# A nanobody against a pyridoxamine 5'-phosphate oxidase N-terminal domain-containing protein

The starting design is a 119-residue nanobody that uses all three CDRs and part of its framework to engage a pyridoxamine 5'-phosphate oxidase N-terminal domain-containing protein from a Deltaproteobacteria bacterium.

Target: MVKLTQEMKDLVGRAEVAKVLATINPDGTPNVGPKMSTHVLDDGSLAYAEVTAKHHYENVKRDPRVAIAVVDWAGRAGFRFIGEAEIHESGELYDLEASRLPPEWKPRAAVRVKVSEVHSLSGPQAGERIL

Starting nanobody: QVQLQESGGGLVQAGGSLRLSCAASGTFFIFSLSGWYRQAPGKQREWVAGILGFDGTRYADFVKGRFTISRDNAKNTVFLQMNSLKPEDTAVYYCNRYILSGKNETNPWGKGTQVTVSS

Folding the sequences together gives this model.
């Protein structure tokens, strides 16, 4: 696992910043869509809630490899986080993610992403692995 | 902060229809959880319907297929189509929005829009 920089953590924590999850479909094609609940869990992990628990949830159960792109269009900043997902259907992480949602939107699961690589999406290092 | 404005309420007879609107100004609407709530006199505010990004819609059990929540992203507006209205649907209807990223913030409640269903 990598150690996320403060710049990375700050960008992920901004509400207006787009967060997009990529997972692997059964046929190997990518599934890509927004996961706006994505936030920093600790120095090496991100987390998000699975509320409707459709394709992303089923994909991660089968194949834990994921990518998360975090992009601030206005500020021209971005990172791509590469890692492996862990599904939590109960316990501390689950309770944390449930507490971040209105009561009527109880999640099916909480997902921890253990980050192994970070790539820059902006500036002079755009496209490069930086961790 | 997003500013929300409810409209479209009114007086209708039982069995009638109304379409409520929740117009928002400010940041990206599709990246939040939007919902409709209602409060009848002397009762607690209760959730009616919600829409989360592109992940889908949910409805309170009492809706039973009579209401449909939808979104027009170009107008930054959420709608509640209410059909087959009953007198028990009489309430002030509110919209609200949760910002799911980082802070778990909701917008302040607006004035709402009154729906009155006569028997």
């Amino acid at each position: 696992m990598v150690k996320l920089t403060q710049e990375m953590k700050d960008l992920v924590g901004r509400a207006e910043v787009a967060k997009v999850l990529a997972t692997i479909n059964p046929d190997g094609t990518p599934n890509v869509g927004p996961k706006m609940s994505t936030h920093v869990l600790d120095d090496g992990s991100l987390a998000y809630a699975e509320v409707t628990a459709k394709h992303h949830y089923e994909n991660v159960k089968r194949d834990p490899r994921v990518a998360i792109a975090v992009v601030d269009w206005a500020g021209r900043a971005g990172f791509r986080f590469i890692g492996e997902a862990e599904i939590h259907e109960s316990g501390e992480l689950y309770d944390l993610e449930a507490s971040r949602l209105p009561p009527e939107w109880k999640p099916r699961a909480a997902v921890r992403v253990k980050v192994s690589e970070v790539h820059s999406l902006s500036g002079p290092q755009a496209g490069e692995r930086i961790l | 902060q997003v500013q929300l404005q409810e409209s479209g309420g009114g007086l209708v007879q039982a069995g009638g229809s109304l379409r409520l609107s929740c117009a928002a100004s400010g940041t990206f609407f599709i990246f939040s959880l939007s919902g409709w709530y209602r409060q009848a006199p002397g009762k607690q505010r209760e959730w009616v319907a919600g829409i989360l990004g592109f992940d889908g819609t949910r409805y309170a059990d009492f809706v039973k297929g009579r209401f449909t929540i939808s979104r027009d992203n170009a107008k930054n507006t959420v709608f509640l189509q209410m059909n087959s209205l009953k007198p028990e649907d009489t309430a002030v209807y509110y919209c609200n929005r949760y910002i799911l990223s980082g802070k778990n913030e909701t917008n302040p409640w607006g004035k709402g829009t009154q729906v009155t269903v006569s028997s």

Numbering is sequential along each chain, not by an antibody scheme. All structures and binding effects here come from computed models of the complex, not from measurement.

The site is mostly loops. The target's Pro102 and Trp105 are covered by the binder's Leu33, Leu52, Arg58 and Tyr98, while framework Tyr37 and Trp47 meet target Glu104. CDR1 also lies against target Pro34 and Met36, and CDR3 reaches target Ala15, Ser37 and Arg100. Each variant is built on and compared with the template, the best design up to that point.

## CDR3 and the target's proline-rich loop

The first variant is L33I+K103P+N104Y. Binder Leu33 rests on target Pro102 and Trp105, Lys103 has no lasting contact, and Asn104 lies against target Arg100. The combination is predicted to improve binding and becomes the template. Ile33 keeps the same partners, the new proline grazes target Arg100, and Tyr104 spreads along the target from Arg100 to Pro103. An aromatic ring suits that proline-rich surface and may explain the gain, though its effect is not isolated. Binder Asp55 also forms a salt bridge with target Lys54, and Arg58 leaves the backbone of target Val51.

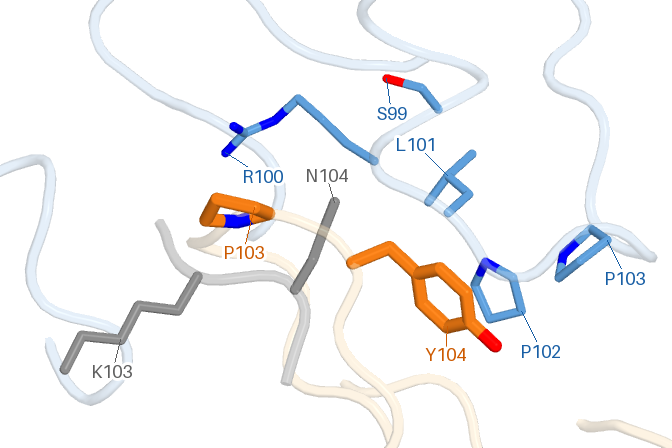
N104Y and K103P beside target Ser99 to Pro103, with old side chains in gray, new ones in orange and target residues in blue. The close-ups each come from a single predicted structure, whose polar contacts are dashed; the text counts only contacts that most of the models share.

Next comes F31M+R58Y+P103D. Binder Phe31 covers target Pro34 and Met36, and the binder's Pro103 brushes target Arg100. Arg58 lies on target Trp105 and hydrogen-bonds to the backbone of Glu104 and Lys106. The variant is predicted to be severely damaging. No reliable binding mode emerges, so contacts cannot show which substitution is responsible.

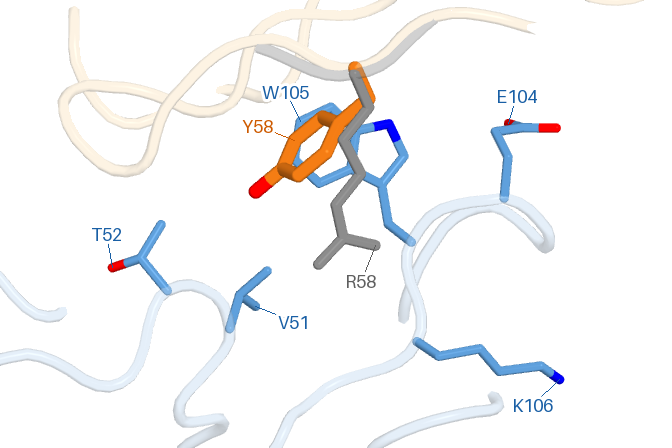
R58Y, overlaid on the template's pose, with target Val51, Thr52 and Glu104 to Lys106.

R58P+S101R+Y104H replaces the same arginine, the tyrosine lying along the target's loop, and Ser101, which hydrogen-bonds to the backbone of target Ala15. Predicted affinity decreases sharply, again without a trustworthy model of the complex. Losing Arg58 is common to both collapses, which makes it a suspect but proves nothing.

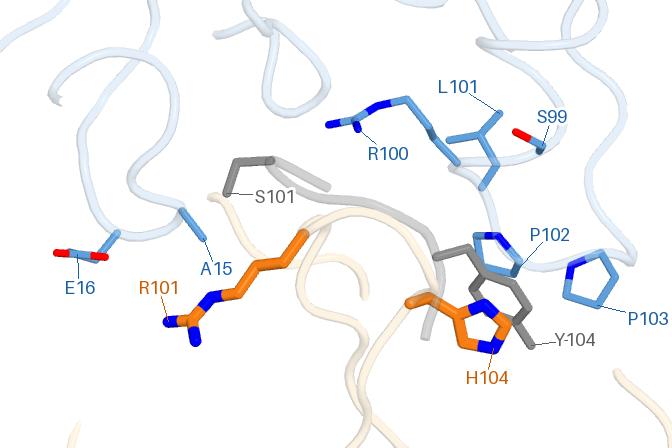
Y104H and S101R with target Ala15, Glu16 and Ser99 to Pro103.

## CDR2 near Trp105 and CDR3 near Ala15

F31W+D55Q alters the binder's ring on target Pro34 and Met36, and the aspartate paired with target Lys54. The pair is predicted to be neutral. Trp31 covers the same residues, while Gln55 loses steady contact. The patch apparently accepts a larger ring, and the salt bridge seems to be worth little.

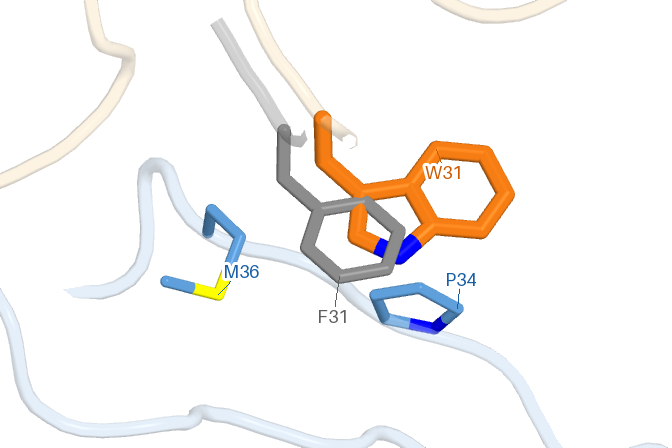
F31W with target Pro34 and Met36.

R58K+G102L changes the arginine on target Trp105 and a CDR3 glycine that only skims target Arg100. It is predicted to impair binding. Lys58 retains Trp105 and the bond to the Glu104 backbone but not that to Lys106, and Leu102 settles against target Ala15. Lysine may be a poor stand-in for the flat guanidinium group, although the leucine could also be at fault.

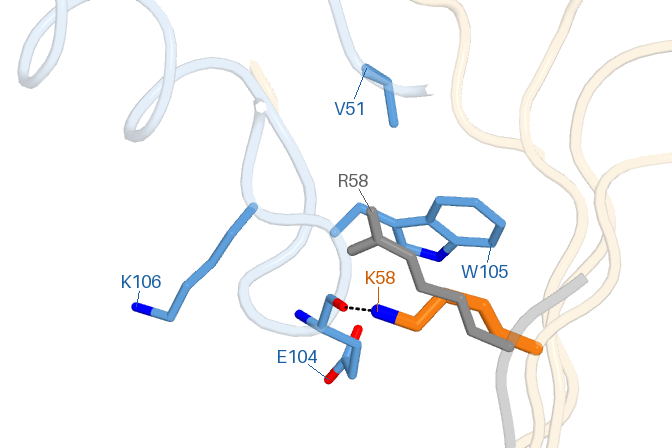
R58K with target Val51 and Glu104 to Lys106.

In D55N+Y98G+S101G, the binder gives up the charge facing target Lys54, the ring on target Pro102 and the hydroxyl bonded to target Ala15. This is predicted to be tolerated. Asn55 and Gly98 make no persistent contact, Gly101 touches its surroundings only lightly, and binder Tyr37 gains packing on target Glu104. None of the three original side chains appears essential here.

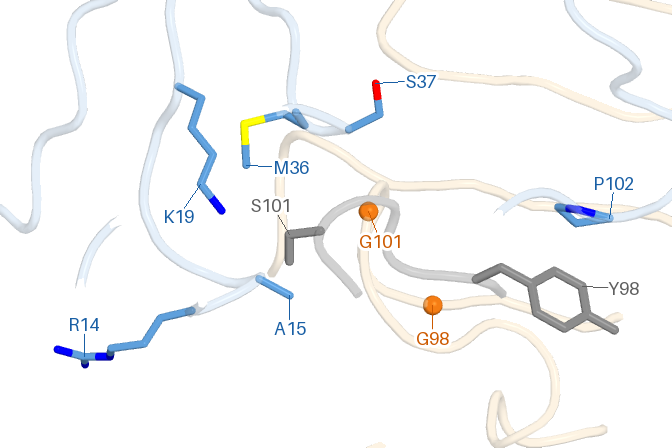
S101G and Y98G with target Ala15, Met36, Ser37 and Pro102.

R58V changes only the arginine that spans the target's Glu104 to Lys106. It is predicted to be deleterious. Val58 still touches target Trp105 but cannot donate side-chain hydrogen bonds. Nearby contacts rearrange, with binder Trp47 gaining Trp105 and Phe54 gaining target Pro34, evidently without making up the loss. Hydrophobic contact alone seems insufficient at this position.

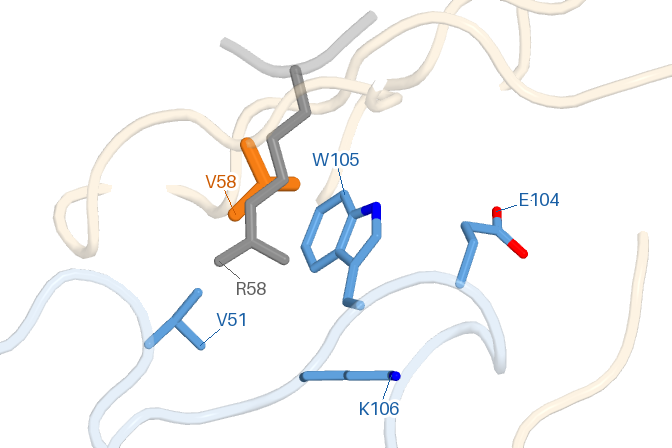
R58V with target Val51 and Glu104 to Lys106.

G102Q puts a polar side chain on the binder glycine that grazes target Arg100. Predicted affinity is essentially unchanged. Gln102 leans on target Ala15, and binder Ser101 gains a main-chain hydrogen bond with target Met36. Arg58 loses its bond to target Lys106, so that bond may be dispensable.

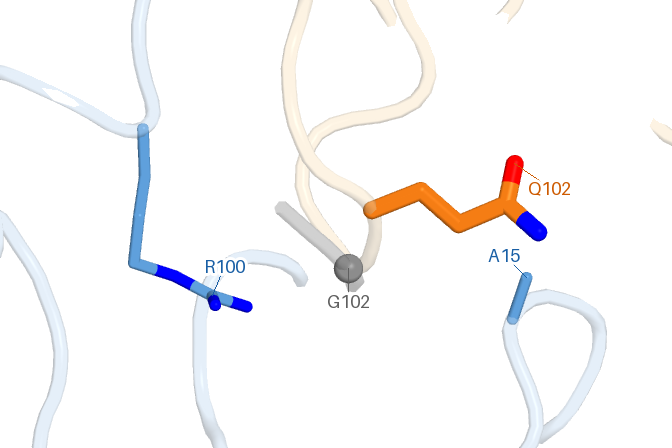
G102Q with target Ala15 and Arg100.

F29S+R58K+P103T removes the binder's Phe29 from target Glu16, replaces the arginine on target Trp105, and swaps the proline near target Arg100. Predicted affinity decreases. Ser29 loses contact, Thr103 stays marginal, and Lys58 again holds target Glu104 and Trp105. Binder Leu100 and Tyr104 also lose contact with target Met36 and Pro103, respectively. The recurring lysine fits a preference for arginine, but the other changes could contribute.

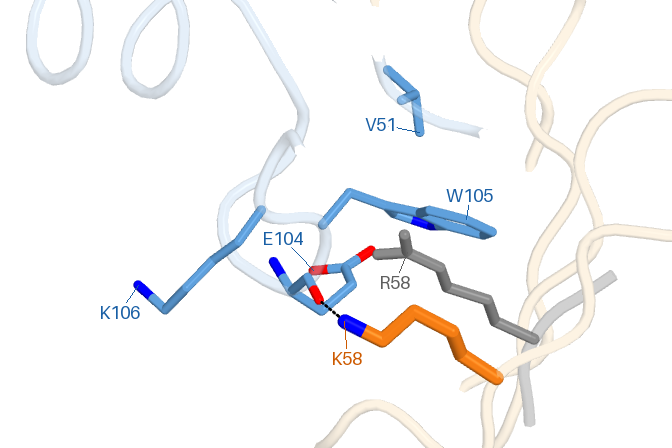
R58K beside target Val51, Glu104, Trp105 and Lys106.

G56I+G102Q replaces two binder glycines, one just within reach of target Thr52 and Trp105, the other of target Arg100. The pair is predicted to be advantageous and is adopted as the template. Ile56 packs against Thr52 and Trp105, while Gln102 rests on target Ala15 and hydrogen-bonds to the Gly13 backbone. Since G102Q alone was neutral, filling the space beside Trp105 is the likelier cause, though the two may cooperate. The gain comes despite losing the binder's salt bridge to target Lys54 and its bond to Lys106.

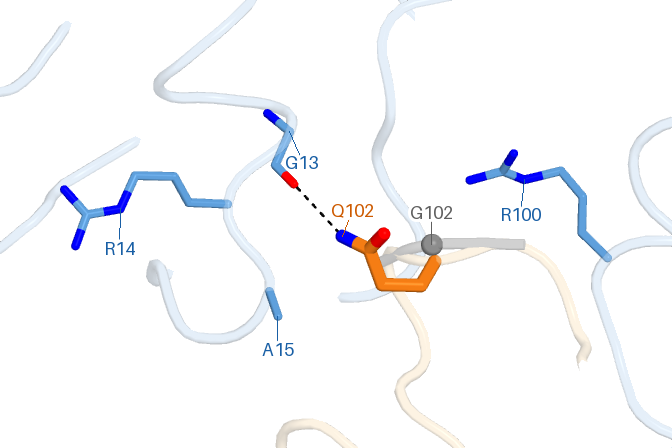
G102Q with target Gly13, Arg14, Ala15 and Arg100.

## Packing around Met36, Pro102 and Trp105

I33V+L52Y+L100Y changes three aliphatic binder residues: Ile33 on target Pro102 and Trp105, Leu52 on target Val51 and Trp105, and Leu100 on target Met36. It is predicted to impair binding. Val33 no longer reaches Pro102, Tyr52 keeps its partners, and Tyr100 extends to target Ser37 and Leu101. Meanwhile binder Ser101 and Gln102 lose their bonds to target Ala15 and Gly13, so the added bulk may be displacing CDR3.

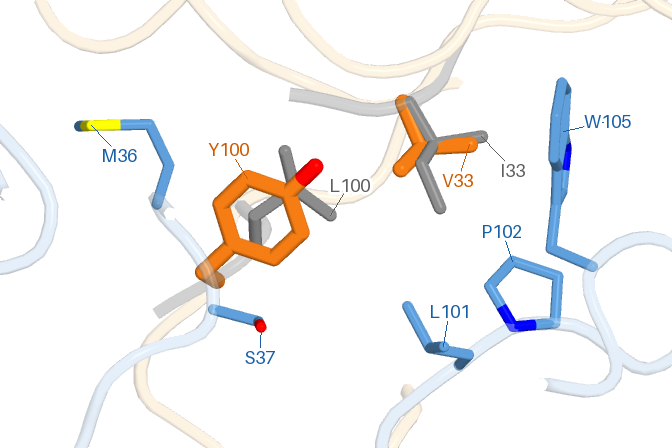
L100Y and I33V with target Met36, Ser37, Leu101, Pro102 and Trp105.

F31Y+Y104K alters binder Phe31, now against target Glu16 and Met36, and Tyr104, which covers target Arg100 to Pro103 and shares a main-chain hydrogen bond with Arg100. The variant is predicted to be damaging. Tyr31 sits on target Pro34 and Met36, but Lys104 merely brushes target Ser99. Position 31 accepted tryptophan earlier, so the lost ring at 104 is the more plausible cause.

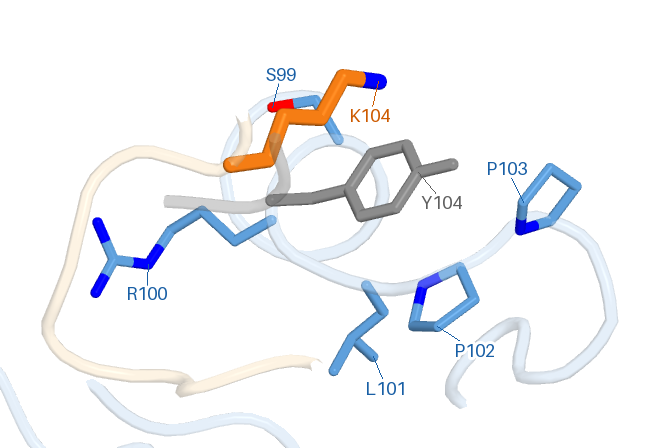
Y104K with target Ser99 to Pro103.

I33A+I56L shortens the binder isoleucine on target Pro102 and Trp105 and reshapes the one on target Thr52 and Trp105. The result is predicted to be neutral. Ala33 has only a glancing contact with Trp105, while Leu56 preserves both of its contacts. Bulk at 33 therefore seems optional, and either isomer appears to serve at 56.

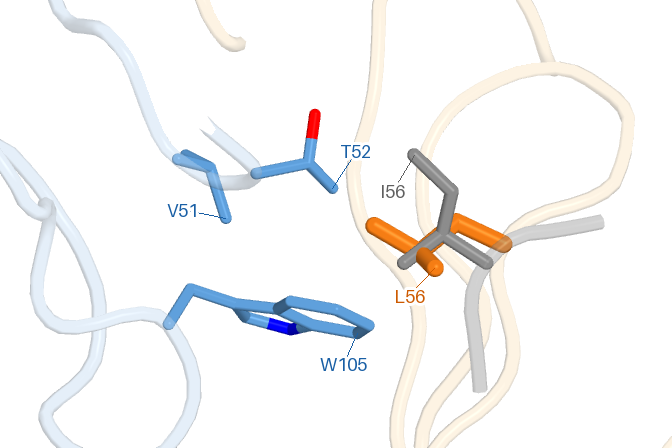
I56L with target Val51, Thr52 and Trp105.

S101Y enlarges a binder serine that hydrogen-bonds to target Ala15 and, through its main chain, to target Met36 and Arg100. Predicted affinity decreases. Tyr101 packs on Ala15 but keeps only the Arg100 bond, and neighboring Gln102 loses target Gly13 and Ala15. Given that glycine was tolerated in an earlier combination, crowding is a likelier explanation than the missing serine hydroxyl.

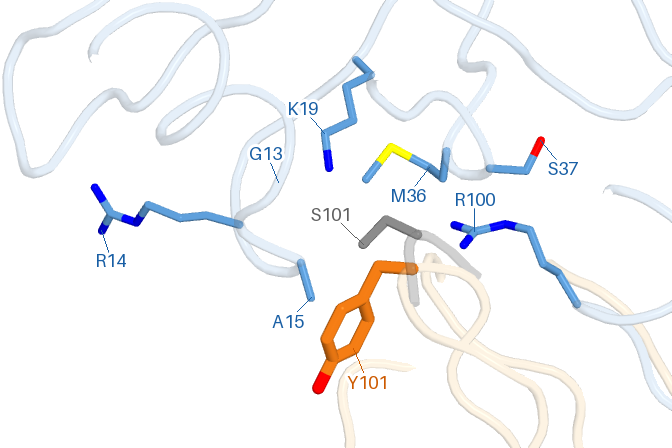
S101Y with target Gly13, Ala15, Met36 and Arg100.

I33D places a carboxylate where the binder's isoleucine meets target Pro102 and Trp105. It is predicted to be deleterious. Asp33 makes no stable contact, binder Leu52 loses target Val51, and CDR3 loses bonds to target Gly13 and Ala15. Alanine also surrendered most of this packing without apparent cost, so the problem is probably a charge next to a nonpolar surface.

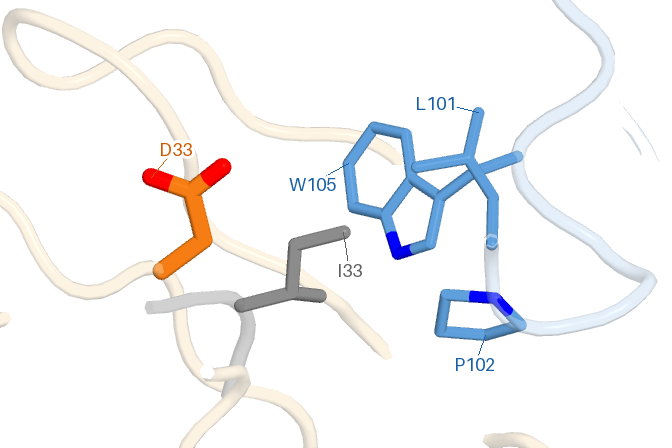
I33D with target Leu101, Pro102 and Trp105.

Y98H exchanges the binder ring on target Pro102 for a smaller one. It is predicted to be beneficial and is carried forward as the template. His98 keeps the proline contact and adds a hydrogen bond to the backbone of target Arg100. That bond, which neither tyrosine nor glycine makes here, plausibly explains the gain, even though binder Tyr37 and Ser101 lose bonds to target Glu104 and Ala15.

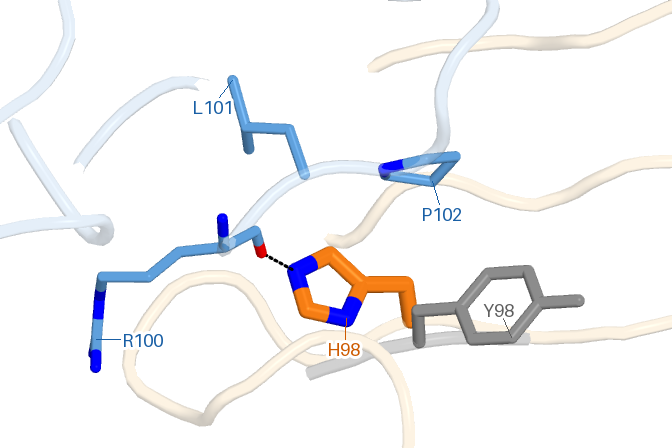
Y98H with target Arg100, Leu101 and Pro102.

I56V+L100G trims binder Ile56, on target Thr52 and Trp105, and removes the Leu100 side chain from target Met36 and Ser37. This is predicted to impair binding. Val56 retains its partners, whereas Gly100 hardly reaches its own. Binder Ser101 gains a bond to target Lys19, but Tyr104 loses packing on target Arg100. The missing leucine is the likelier cause, although a shorter residue at 56 may contribute.

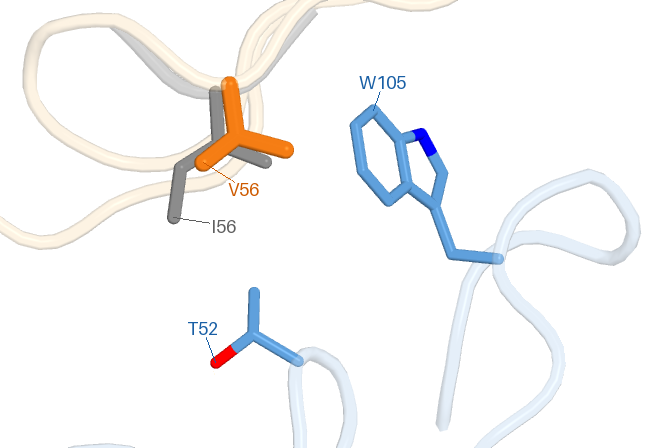
I56V with target Thr52 and Trp105.

## The resulting interface

The best design carries L33I+G56I+Y98H+G102Q+K103P+N104Y. It is predicted to bind far better than the starting nanobody, with moderate confidence in the modelled interface.

Final nanobody: QVQLQESGGGLVQAGGSLRLSCAASGTFFIFSISGWYRQAPGKQREWVAGILGFDITRYADFVKGRFTISRDNAKNTVFLQMNSLKPEDTAVYYCNRHILSQPYETNPWGKGTQVTVSS

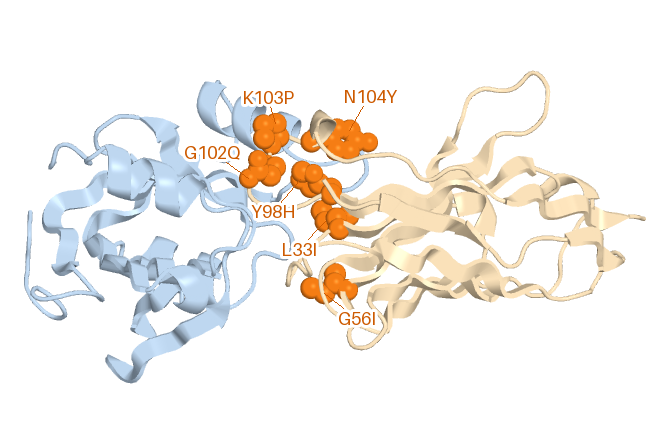
The final complex, with the target in pale blue, the binder in pale orange and side chains that differ from the start as orange spheres.

The predictions favor a binder that surrounds the target's loop from Arg100 to Trp105, combining nonpolar packing with hydrogen bonds to its backbone. On the CDR2 side, that means arginine at 58 and isoleucine or leucine at 56, with Leu52 alongside. On the CDR3 side, it means histidine at 98 and probably tyrosine at 104.

Around target Ala15 and Met36, the models favor a small residue at binder position 101, probably leucine at 100, and an aromatic ring at 31. Glutamine fits at 102, and position 33 can be isoleucine or as small as alanine. The salt bridge to target Lys54 appears expendable. The predictions argue against replacing Arg58, putting a negative charge at 33, crowding position 101, or stripping the packing from 100 and 104.